Nanobody mutations against a Desulforhopalus ester cyclase

A tryptophan sat among the nonpolar strand residues of the binding site on the target, an ester cyclase from Desulforhopalus sp. IMCC35007. The site also took in a helical stretch bearing both hydrophobic and basic side chains. All structures and binding effects here came from building and assessing computer models, not from measurement.

Target sequence: MLCKKFAVQLRTAIPNISIVDIKFLTQDVNTIVWQRAFKGRHEGEMQGIPPSGKKVRWVDLVVTRFENGKIAEEWVVSGLMGELLLKVSRS

Starting binder, a 125-residue nanobody: QVQLVESGGGSVQAGGSLRLSCAASGKTFIIFIMGWFRQAPGKEREGVAALDTGSGETYYADSVKGRFTVSLDNAKNTVYLQMNSLKPEDTALYYCAAKPGLLGVGLEPNWYYYWGQGTQVTVSA

Here is the predicted structure of the unmutated complex.
């Protein structure tokens, strides 16, 4: 439920969002470290940040740990909010 | 890294049925959503059906609801598209595609990163 709500918020704020890269960095038996890169245009409010109307690009660094074939834990360092703040910021 | 291979395409008369298969291999740990897309000559690629491989949630284009069914065979890492009551307008090159779970289940091509080579479906009147 919570992950689905975030996905809807993201797609609403960046309607033309697209994935542009997936990069595997390393892994052990049950844990993967990887990156995912996105692009789009910031057209809606996201997490309190008003739309900038500008093109945005960001990368997430993700660590995913599996147990019994399912995601057990996931850590995400996202470049999204920093990119949105940069695009609405003052010179 | 990740490979997707479609099969099951062919020619059929209107009203007939076909079953497409898509086998995923390689580093498939992060693939949670698989989808079927199609592209007819001179048209944009469009989504047909998608499935969340974990939850089983599905999503269908309005043009295929009630006629097409997407399903999963966990034992083979294979996604199927059962196409019934086929029409000439279903003629297209059909692609399998895959993505991580972020952005949810849906039919927007830009959400998908991994793509197969496609399999042709031809429906004659």
């Amino acid at each position: 439920m919570l992950c689905k709500k975030f996905a809807v918020q993201l797609r609403t704020a960046i309607p033309n969002i697209s994935i542009v890269d997936i990069k595997f960095l390393t892994q052990d038996v049950n844990t993967i470290v990887w990156q995912r890169a996105f692009k789009g245009r910031h057209e809606g409010e996201m997490q309190g940040i008003p739309p900038s109307g500008k093109k945005v690009r960001w990368v997430d660094l993700v660590v995913t740990r599996f147990e019994n074939g399912k995601i057990a834990e996931e850590w995400v360092v996202s470049g999204l909010m920093g990119e949105l703040l940069l695009k609405v910021s003052r010179s | 890294q990740v490979q997707l291979v479609e099969s099951g395409g062919g020619s059929v008369q209107a009203g007939g049925s076909l079953r497409l298969s898509c086998a995923a291999s390689g580093k498939t740990f992060i693939i949670f959503i698989m989808g079927w897309f199609r592209q007819a000559p001179g048209k944009e690629r469009e989504g047909v059906a998608a499935l969340d491989t974990g939850s089983g949630e599905t999503y269908y284009a309005d043009s295929v609801k009630g006629r097409f069914t997407v399903s999963l065979d966990n034992a083979k890492n294979t996604v199927y598209l059962q196409m019934n009551s086929l029409k000439p307008e279903d003629t297209a090159l059909y692609y399998c595609a895959a993505k991580p779970g972020l952005l949810g289940v849906g039919l927007e091509p830009n959400w998908y990163y991994y793509w197969g080579q496609g399999t042709q479906v031809t429906v004659s009147a």

Numbering ran sequentially along each chain, without an antibody scheme.

The first variant changed S to D at position 55 in CDR2, where the serine had no stable contact with the target. The binder was predicted to attach about as firmly as before. D55 formed a salt bridge with target K4, perhaps too exposed to water to add much, and the mutation was not kept.

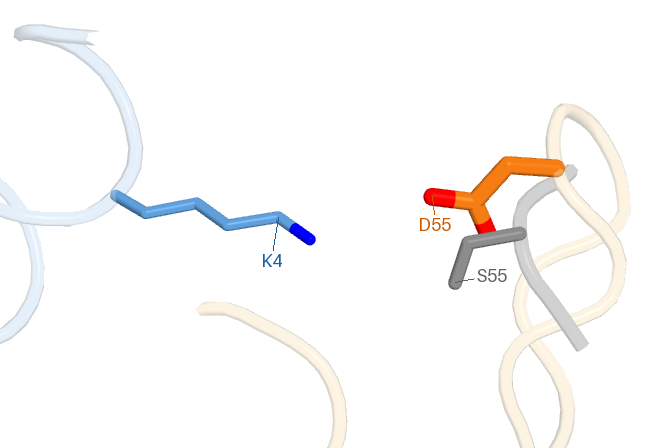
S to D at position 55 beside target K4, with the old side chain gray, the new one orange and the target blue. Throughout, dashed lines are the polar contacts of just the one model drawn; the text follows the consensus of the predictions, so the two can differ.

Y to W at position 113 replaced a CDR3 tyrosine that lay along target I19, V20, D21 and I22 and hydrogen-bonded to D21. Scoring placed it below the starting design. W113 covered the same stretch without the hydrogen bond, so the missing hydroxyl or the extra bulk may have been responsible.

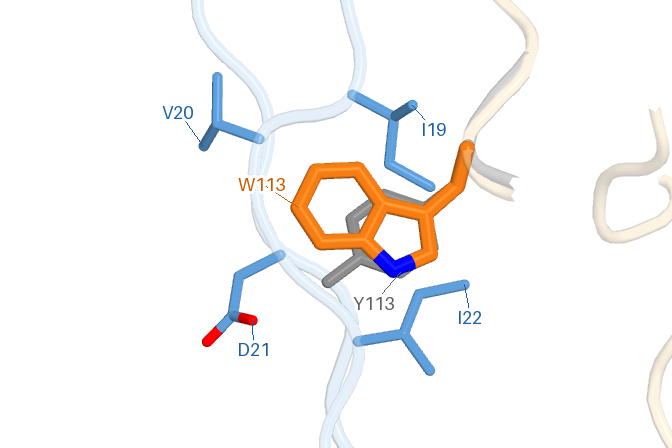
Y to W at position 113, with target I19, V20, D21 and I22.

L to A at position 103 shortened a CDR3 leucine that touched target L10, R11 and I17 and made a backbone hydrogen bond to R11. The mutation greatly weakened predicted binding. A103 only grazed target A7 and R11, the binder shifted, and its I30 left target W34. Alanine was probably too small for this nonpolar patch.

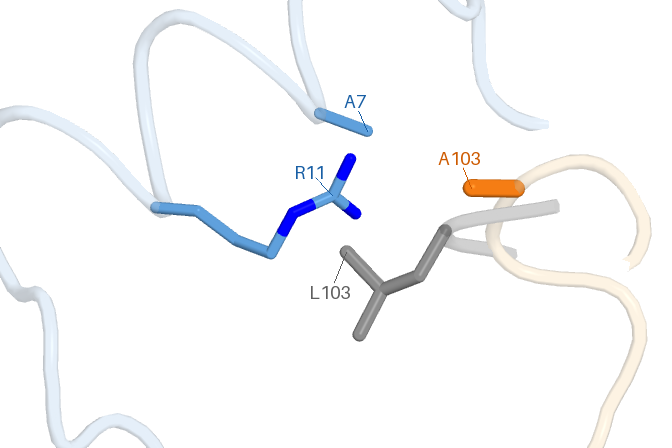
L to A at position 103 near target A7 and R11, with the old binder laid onto the new pose.

L to V at position 103 put a branched residue in place of the same leucine. This binder was expected to attach far less firmly. It could not be placed reliably on the target. Valine is shorter and branches closer to the backbone, so it may have lacked leucine's reach.

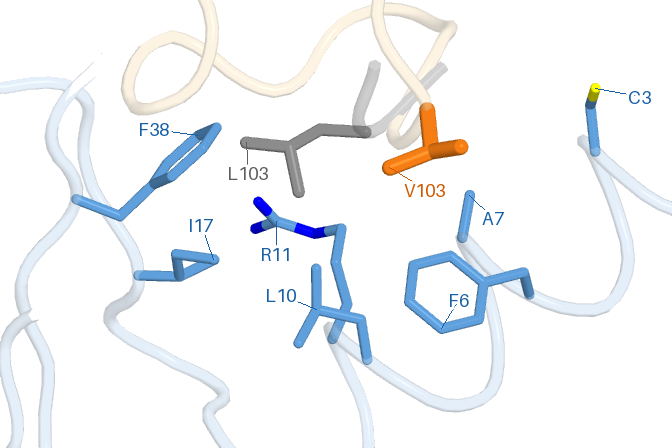
L to V at position 103, with target residues including L10, R11 and I17.

F to I at position 32 removed a CDR1 ring that rested on target F66 and I71. Scoring put it above the starting design, and it became the best design so far. Binder I32 kept the contact with target I71, while binder L102 gained target L10. The smaller hydrophobe may have let CDR3 settle closer.

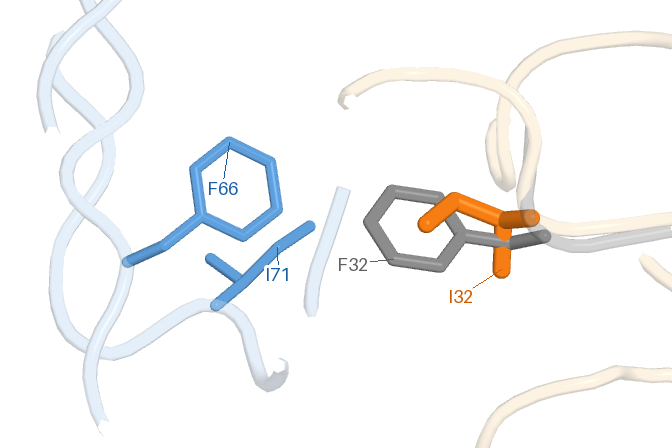
F to I at position 32, with target F66 and I71.

Y to D at position 114 replaced a CDR3 ring lying against target I22. The mutation weakened predicted binding. D114 found no lasting partner, plausibly because a short, charged side chain is a poor cover for isoleucine.

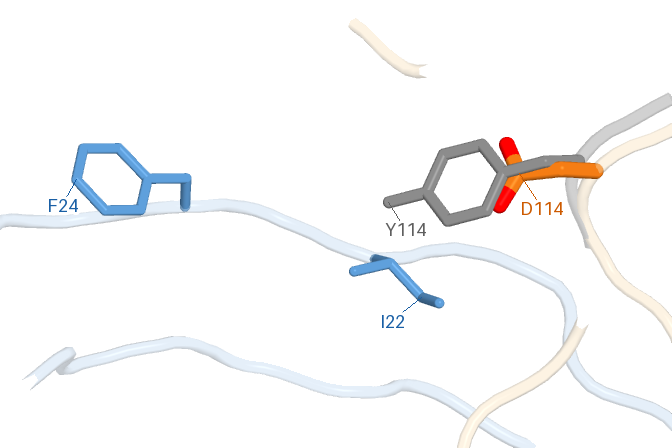
Y to D at position 114, with target I22 and F24.

The next variant made I to S at positions 32 and 33 in CDR1. Binder I32 had touched target I71, while I33 had no regular contact. The binder was predicted to hold less firmly. Neither serine engaged the target, and binder I30 lost target W34. Lost nonpolar contact or poorer loop support could explain this, but the mutations were not separated.

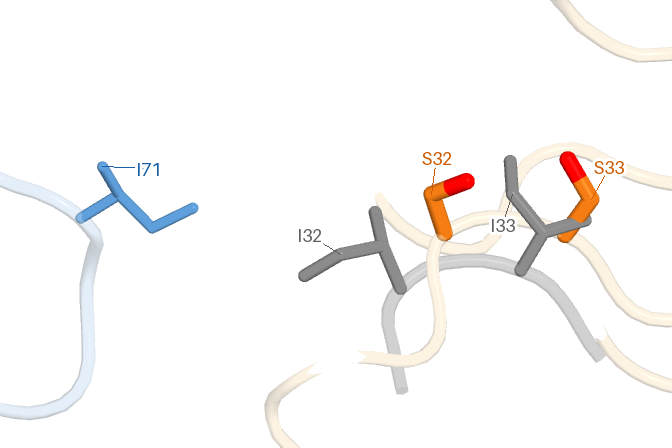
I to S at positions 32 and 33, with target I71.

K to I at position 27 in CDR1 came with G to Y at position 104 in CDR3. K27 had touched target F24 and hydrogen-bonded to Q27, while G104 skimmed target A7 and R11. The pair scored far below the best design so far. I27 met target F24 and I32 without the hydrogen bond, and Y104 still made little contact. The binder shifted, taking its L102 off target F6 and L10, and either mutation could have been the cause.

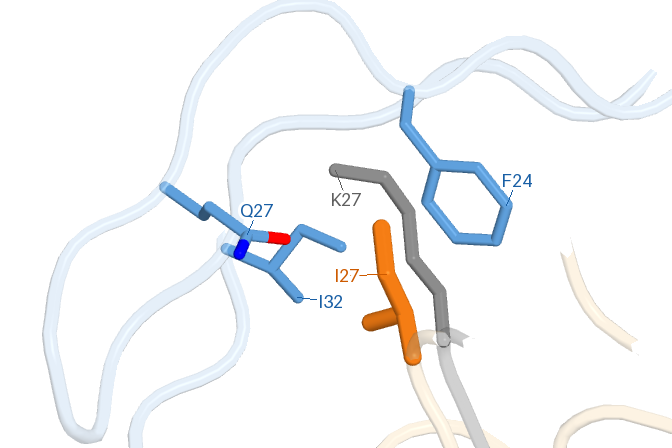
K to I at position 27, with target F24, Q27 and I32.

P to V at position 100 was paired with G to P at position 104, both in CDR3. P100 had rested on target I19, I22 and W34, while G104 lay lightly by target A7 and R11. Together they greatly weakened predicted binding. No dependable pose emerged, so contacts offered no explanation, although moving a proline may have distorted the loop.

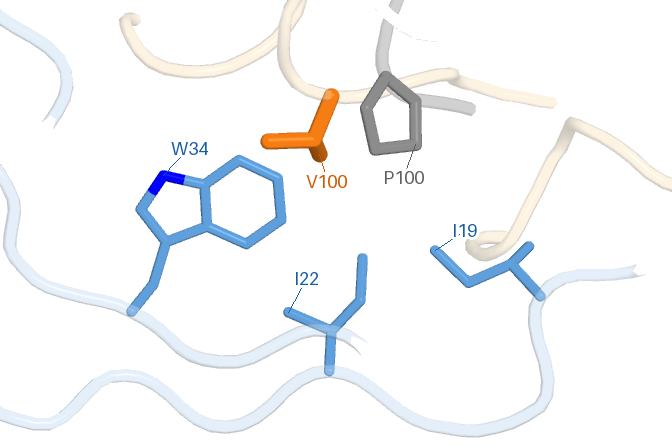
P to V at position 100, with target I19, I22 and W34.

G to N at position 54 added a side chain at a CDR2 site with no persistent contact. The binder was expected to attach with about equal firmness. N54 reached target K70, apparently a peripheral contact of little value, and the glycine stayed.

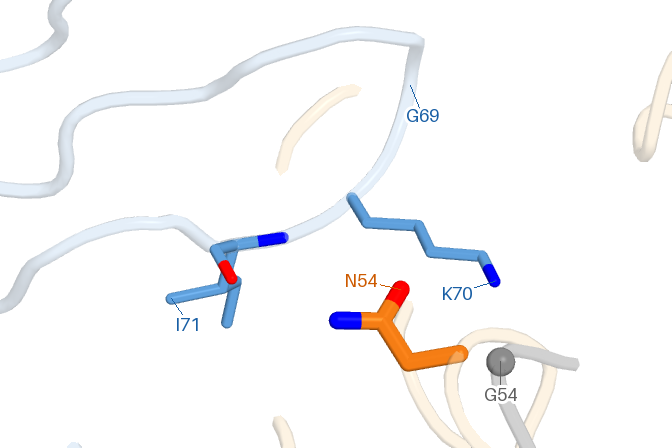
G to N at position 54, with target G69, K70 and I71.

L to Y at position 103 replaced the leucine that touched target L10, R11 and I17. Scoring left it far below the best design so far. Y103 lay on target L2, A7 and L10 without the backbone bond to R11, and binder L102 lost target F6 and L10. The ring was probably too large for the leucine's place.

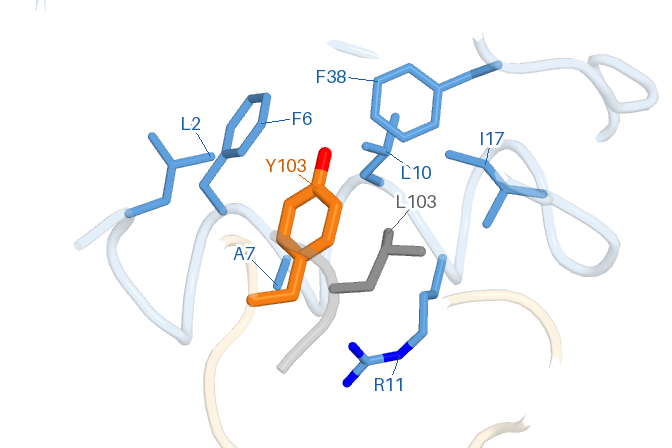
L to Y at position 103, with target residues including L2, A7, L10 and R11.

Y to V at position 113 shrank the residue that spanned target I19 to I22. Predicted binding fell sharply. V113 touched target I19 and I22 but lost V20 and D21, hydrogen bond included, which suggested that this strand suited a long, flat side chain.

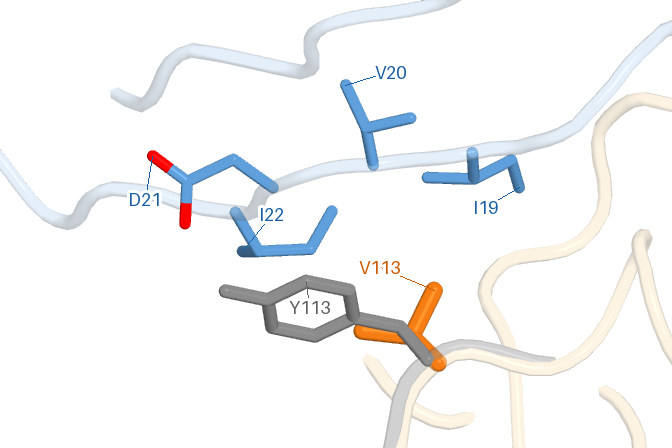
Y to V at position 113, with target I19, V20, D21 and I22.

P to F at position 100 and Y to W at position 113 enlarged two residues that shared target I19 and I22. The binder was predicted to attach much less firmly. F100 extended to target R36 and F38, but W113 lacked the bond to target D21, and binder I30 lost target I22. The tryptophan alone had cost less in the starting design, so crowding by F100 may have added to the loss.

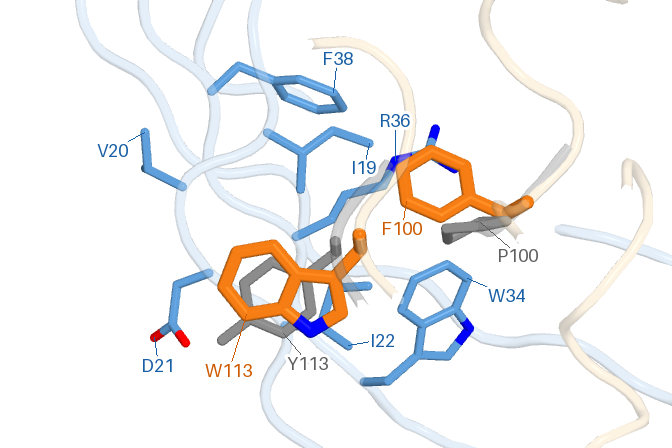
P to F at position 100 and Y to W at position 113, with target I19 to I22, W34, R36 and F38.

P to Q at position 100 and Y to S at position 113 put polar side chains at those same strand contacts. This variant scored far below the best design so far. Its placement was uncertain, possibly because too little nonpolar surface remained to seat CDR3.

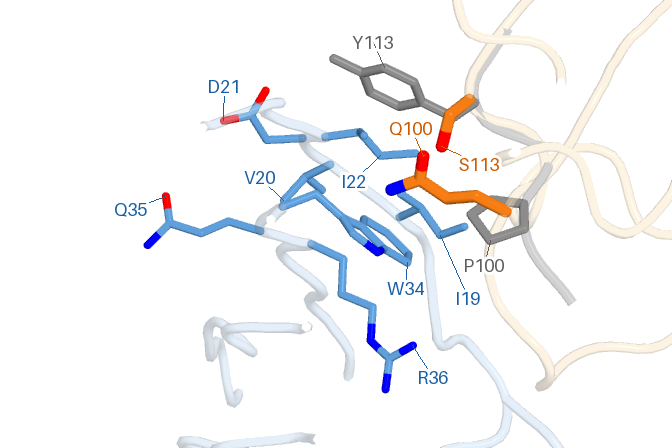
P to Q at position 100 and Y to S at position 113, laid onto the earlier design's pose, with target I19 to I22 and W34 to R36.

L to F at position 102 accompanied L to A at position 103. L102 had touched target F6, L10, R36 and F38, and L103 target L10, R11 and I17. The pair greatly weakened computed binding. F102 kept only target R36 and F38, and A103 made scant contact, though binder E108 gained a salt bridge to target R11. The alanine had been very costly alone, so the phenylalanine's share was unclear.

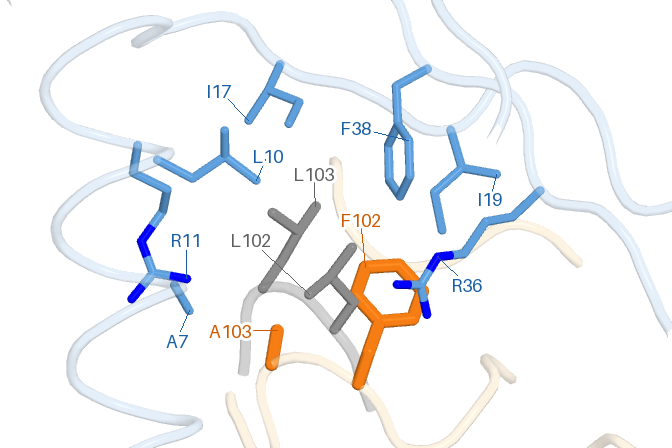
L to F at position 102 and L to A at position 103, with target residues including L10, R11, R36 and F38.

L to G at position 102 removed the side chain lying among target F6, L10, R36 and F38. The binder was expected to hold less firmly. G102 merely brushed target R36, while binder L103 picked up target F38, perhaps cushioning the loss.

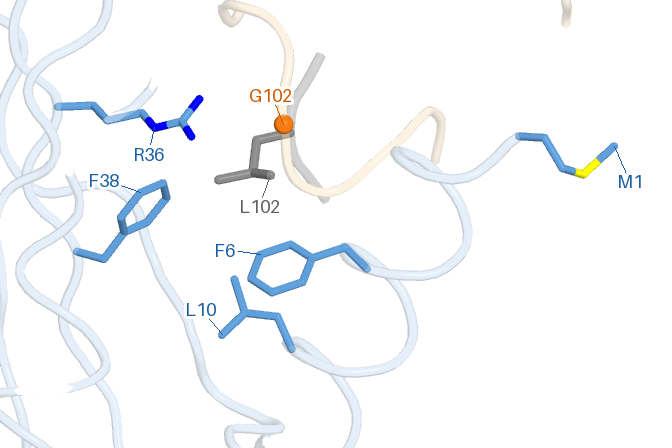
L to G at position 102, with target M1, F6, L10, R36 and F38.

I to P at position 30 changed a CDR1 residue that touched target I22, F24, I32 and W34. Scoring placed it above the best design so far, and it was carried forward. P30 kept all but target I22, and binder I31 gained target F24. Proline may have stiffened the loop in a suitable shape while remaining nonpolar.

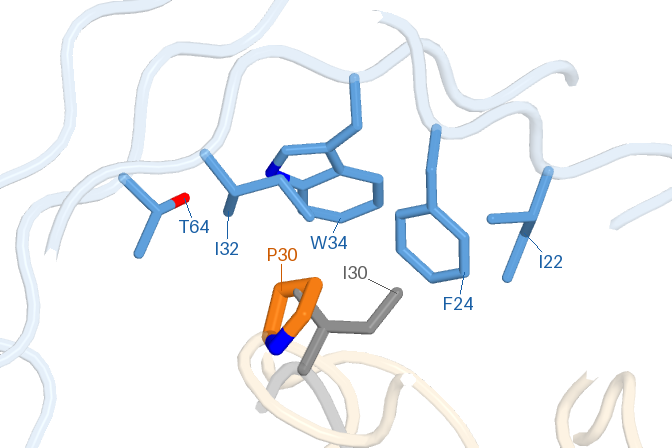
I to P at position 30, with target I22, F24, I32, W34 and T64.

F to Q at position 29 in CDR1 was combined with P to V at position 100. F29 had lain against target N30, T31, I32 and F66, and P100 against target I19, I22 and W34. The pair strengthened predicted binding and was kept. Q29 hydrogen-bonded to target Q27, and V100 touched target I22, F24 and W34. The binder shifted, bringing L102 to target C3 and I71 with a backbone hydrogen bond to E74, while binder E57 lost its salt bridge to target K4. Neither mutation was tested alone, and the valine's value seemed to depend on the surrounding sequence.

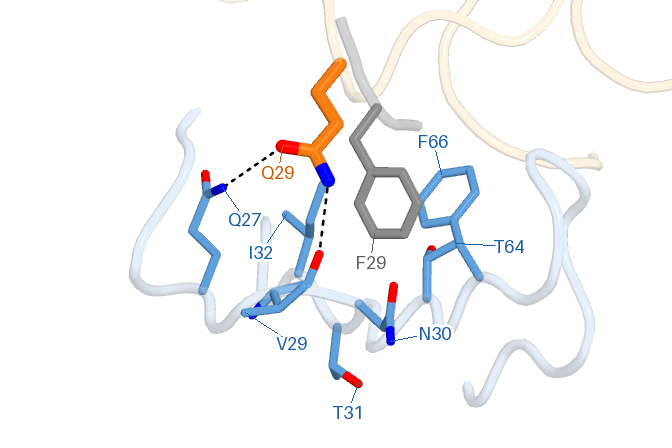
F to Q at position 29, with target residues including Q27, N30, T31, I32 and F66.

W to P at position 111 replaced a CDR3 ring covering target A7, L10, R11, I17 and F38. The binder was predicted to attach far less firmly. No reliable arrangement was found, probably because proline removed a broad contact and also constrained the backbone.

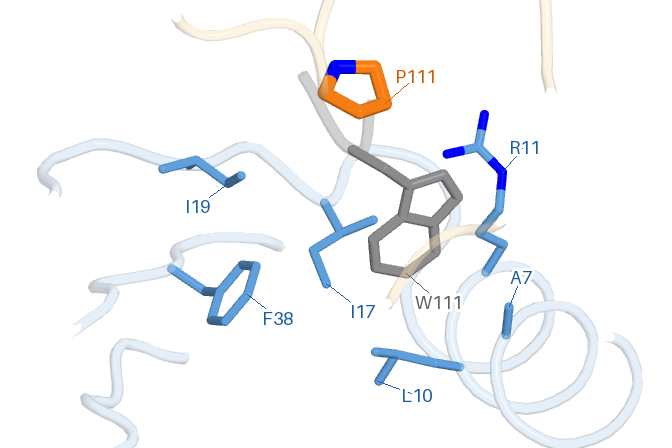
W to P at position 111, with target A7, L10, R11, I17, I19 and F38.

The best design overall carried F to Q at position 29, I to P at position 30, F to I at position 32 and P to V at position 100. Its predicted binding was far better than the starting design's, and its interface was modelled with confidence.

Final sequence: QVQLVESGGGSVQAGGSLRLSCAASGKTQPIIIMGWFRQAPGKEREGVAALDTGSGETYYADSVKGRFTVSLDNAKNTVYLQMNSLKPEDTALYYCAAKVGLLGVGLEPNWYYYWGQGTQVTVSA

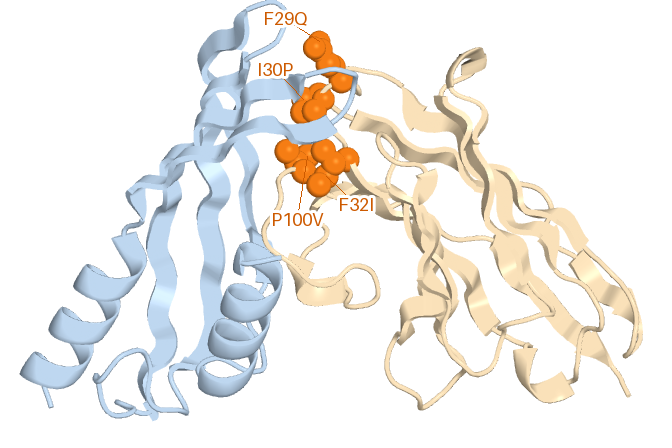
The final complex, with the target pale blue, the binder pale orange and the side chains that differ from the start as orange spheres.

Against this target, the predictions favored a largely hydrophobic CDR3 with closely matched side chains. They preferred leucine at 103 and tryptophan at 111 against the helix around target L10, leucine at 102, and tyrosine at 113 along target I19 to I22, although its bond to D21 was absent from the final model. Tyrosine also beat aspartate at 114. Over target W34, they favored a compact nonpolar residue at 100, either proline or, alongside binder Q29 and P30, valine.

In CDR1, they favored proline at 30 by target F24 and isoleucine at 32 by target I71, with binder K27 and Q29 hydrogen-bonding to target Q27. Added CDR2 contacts made little difference. The predictions argued against resizing binder L103 or Y113 and against stripping L102 or W111. Variants with a bulky or polar residue at 100, or without glycine at 104, also fared badly, though those mutations were only tried in pairs.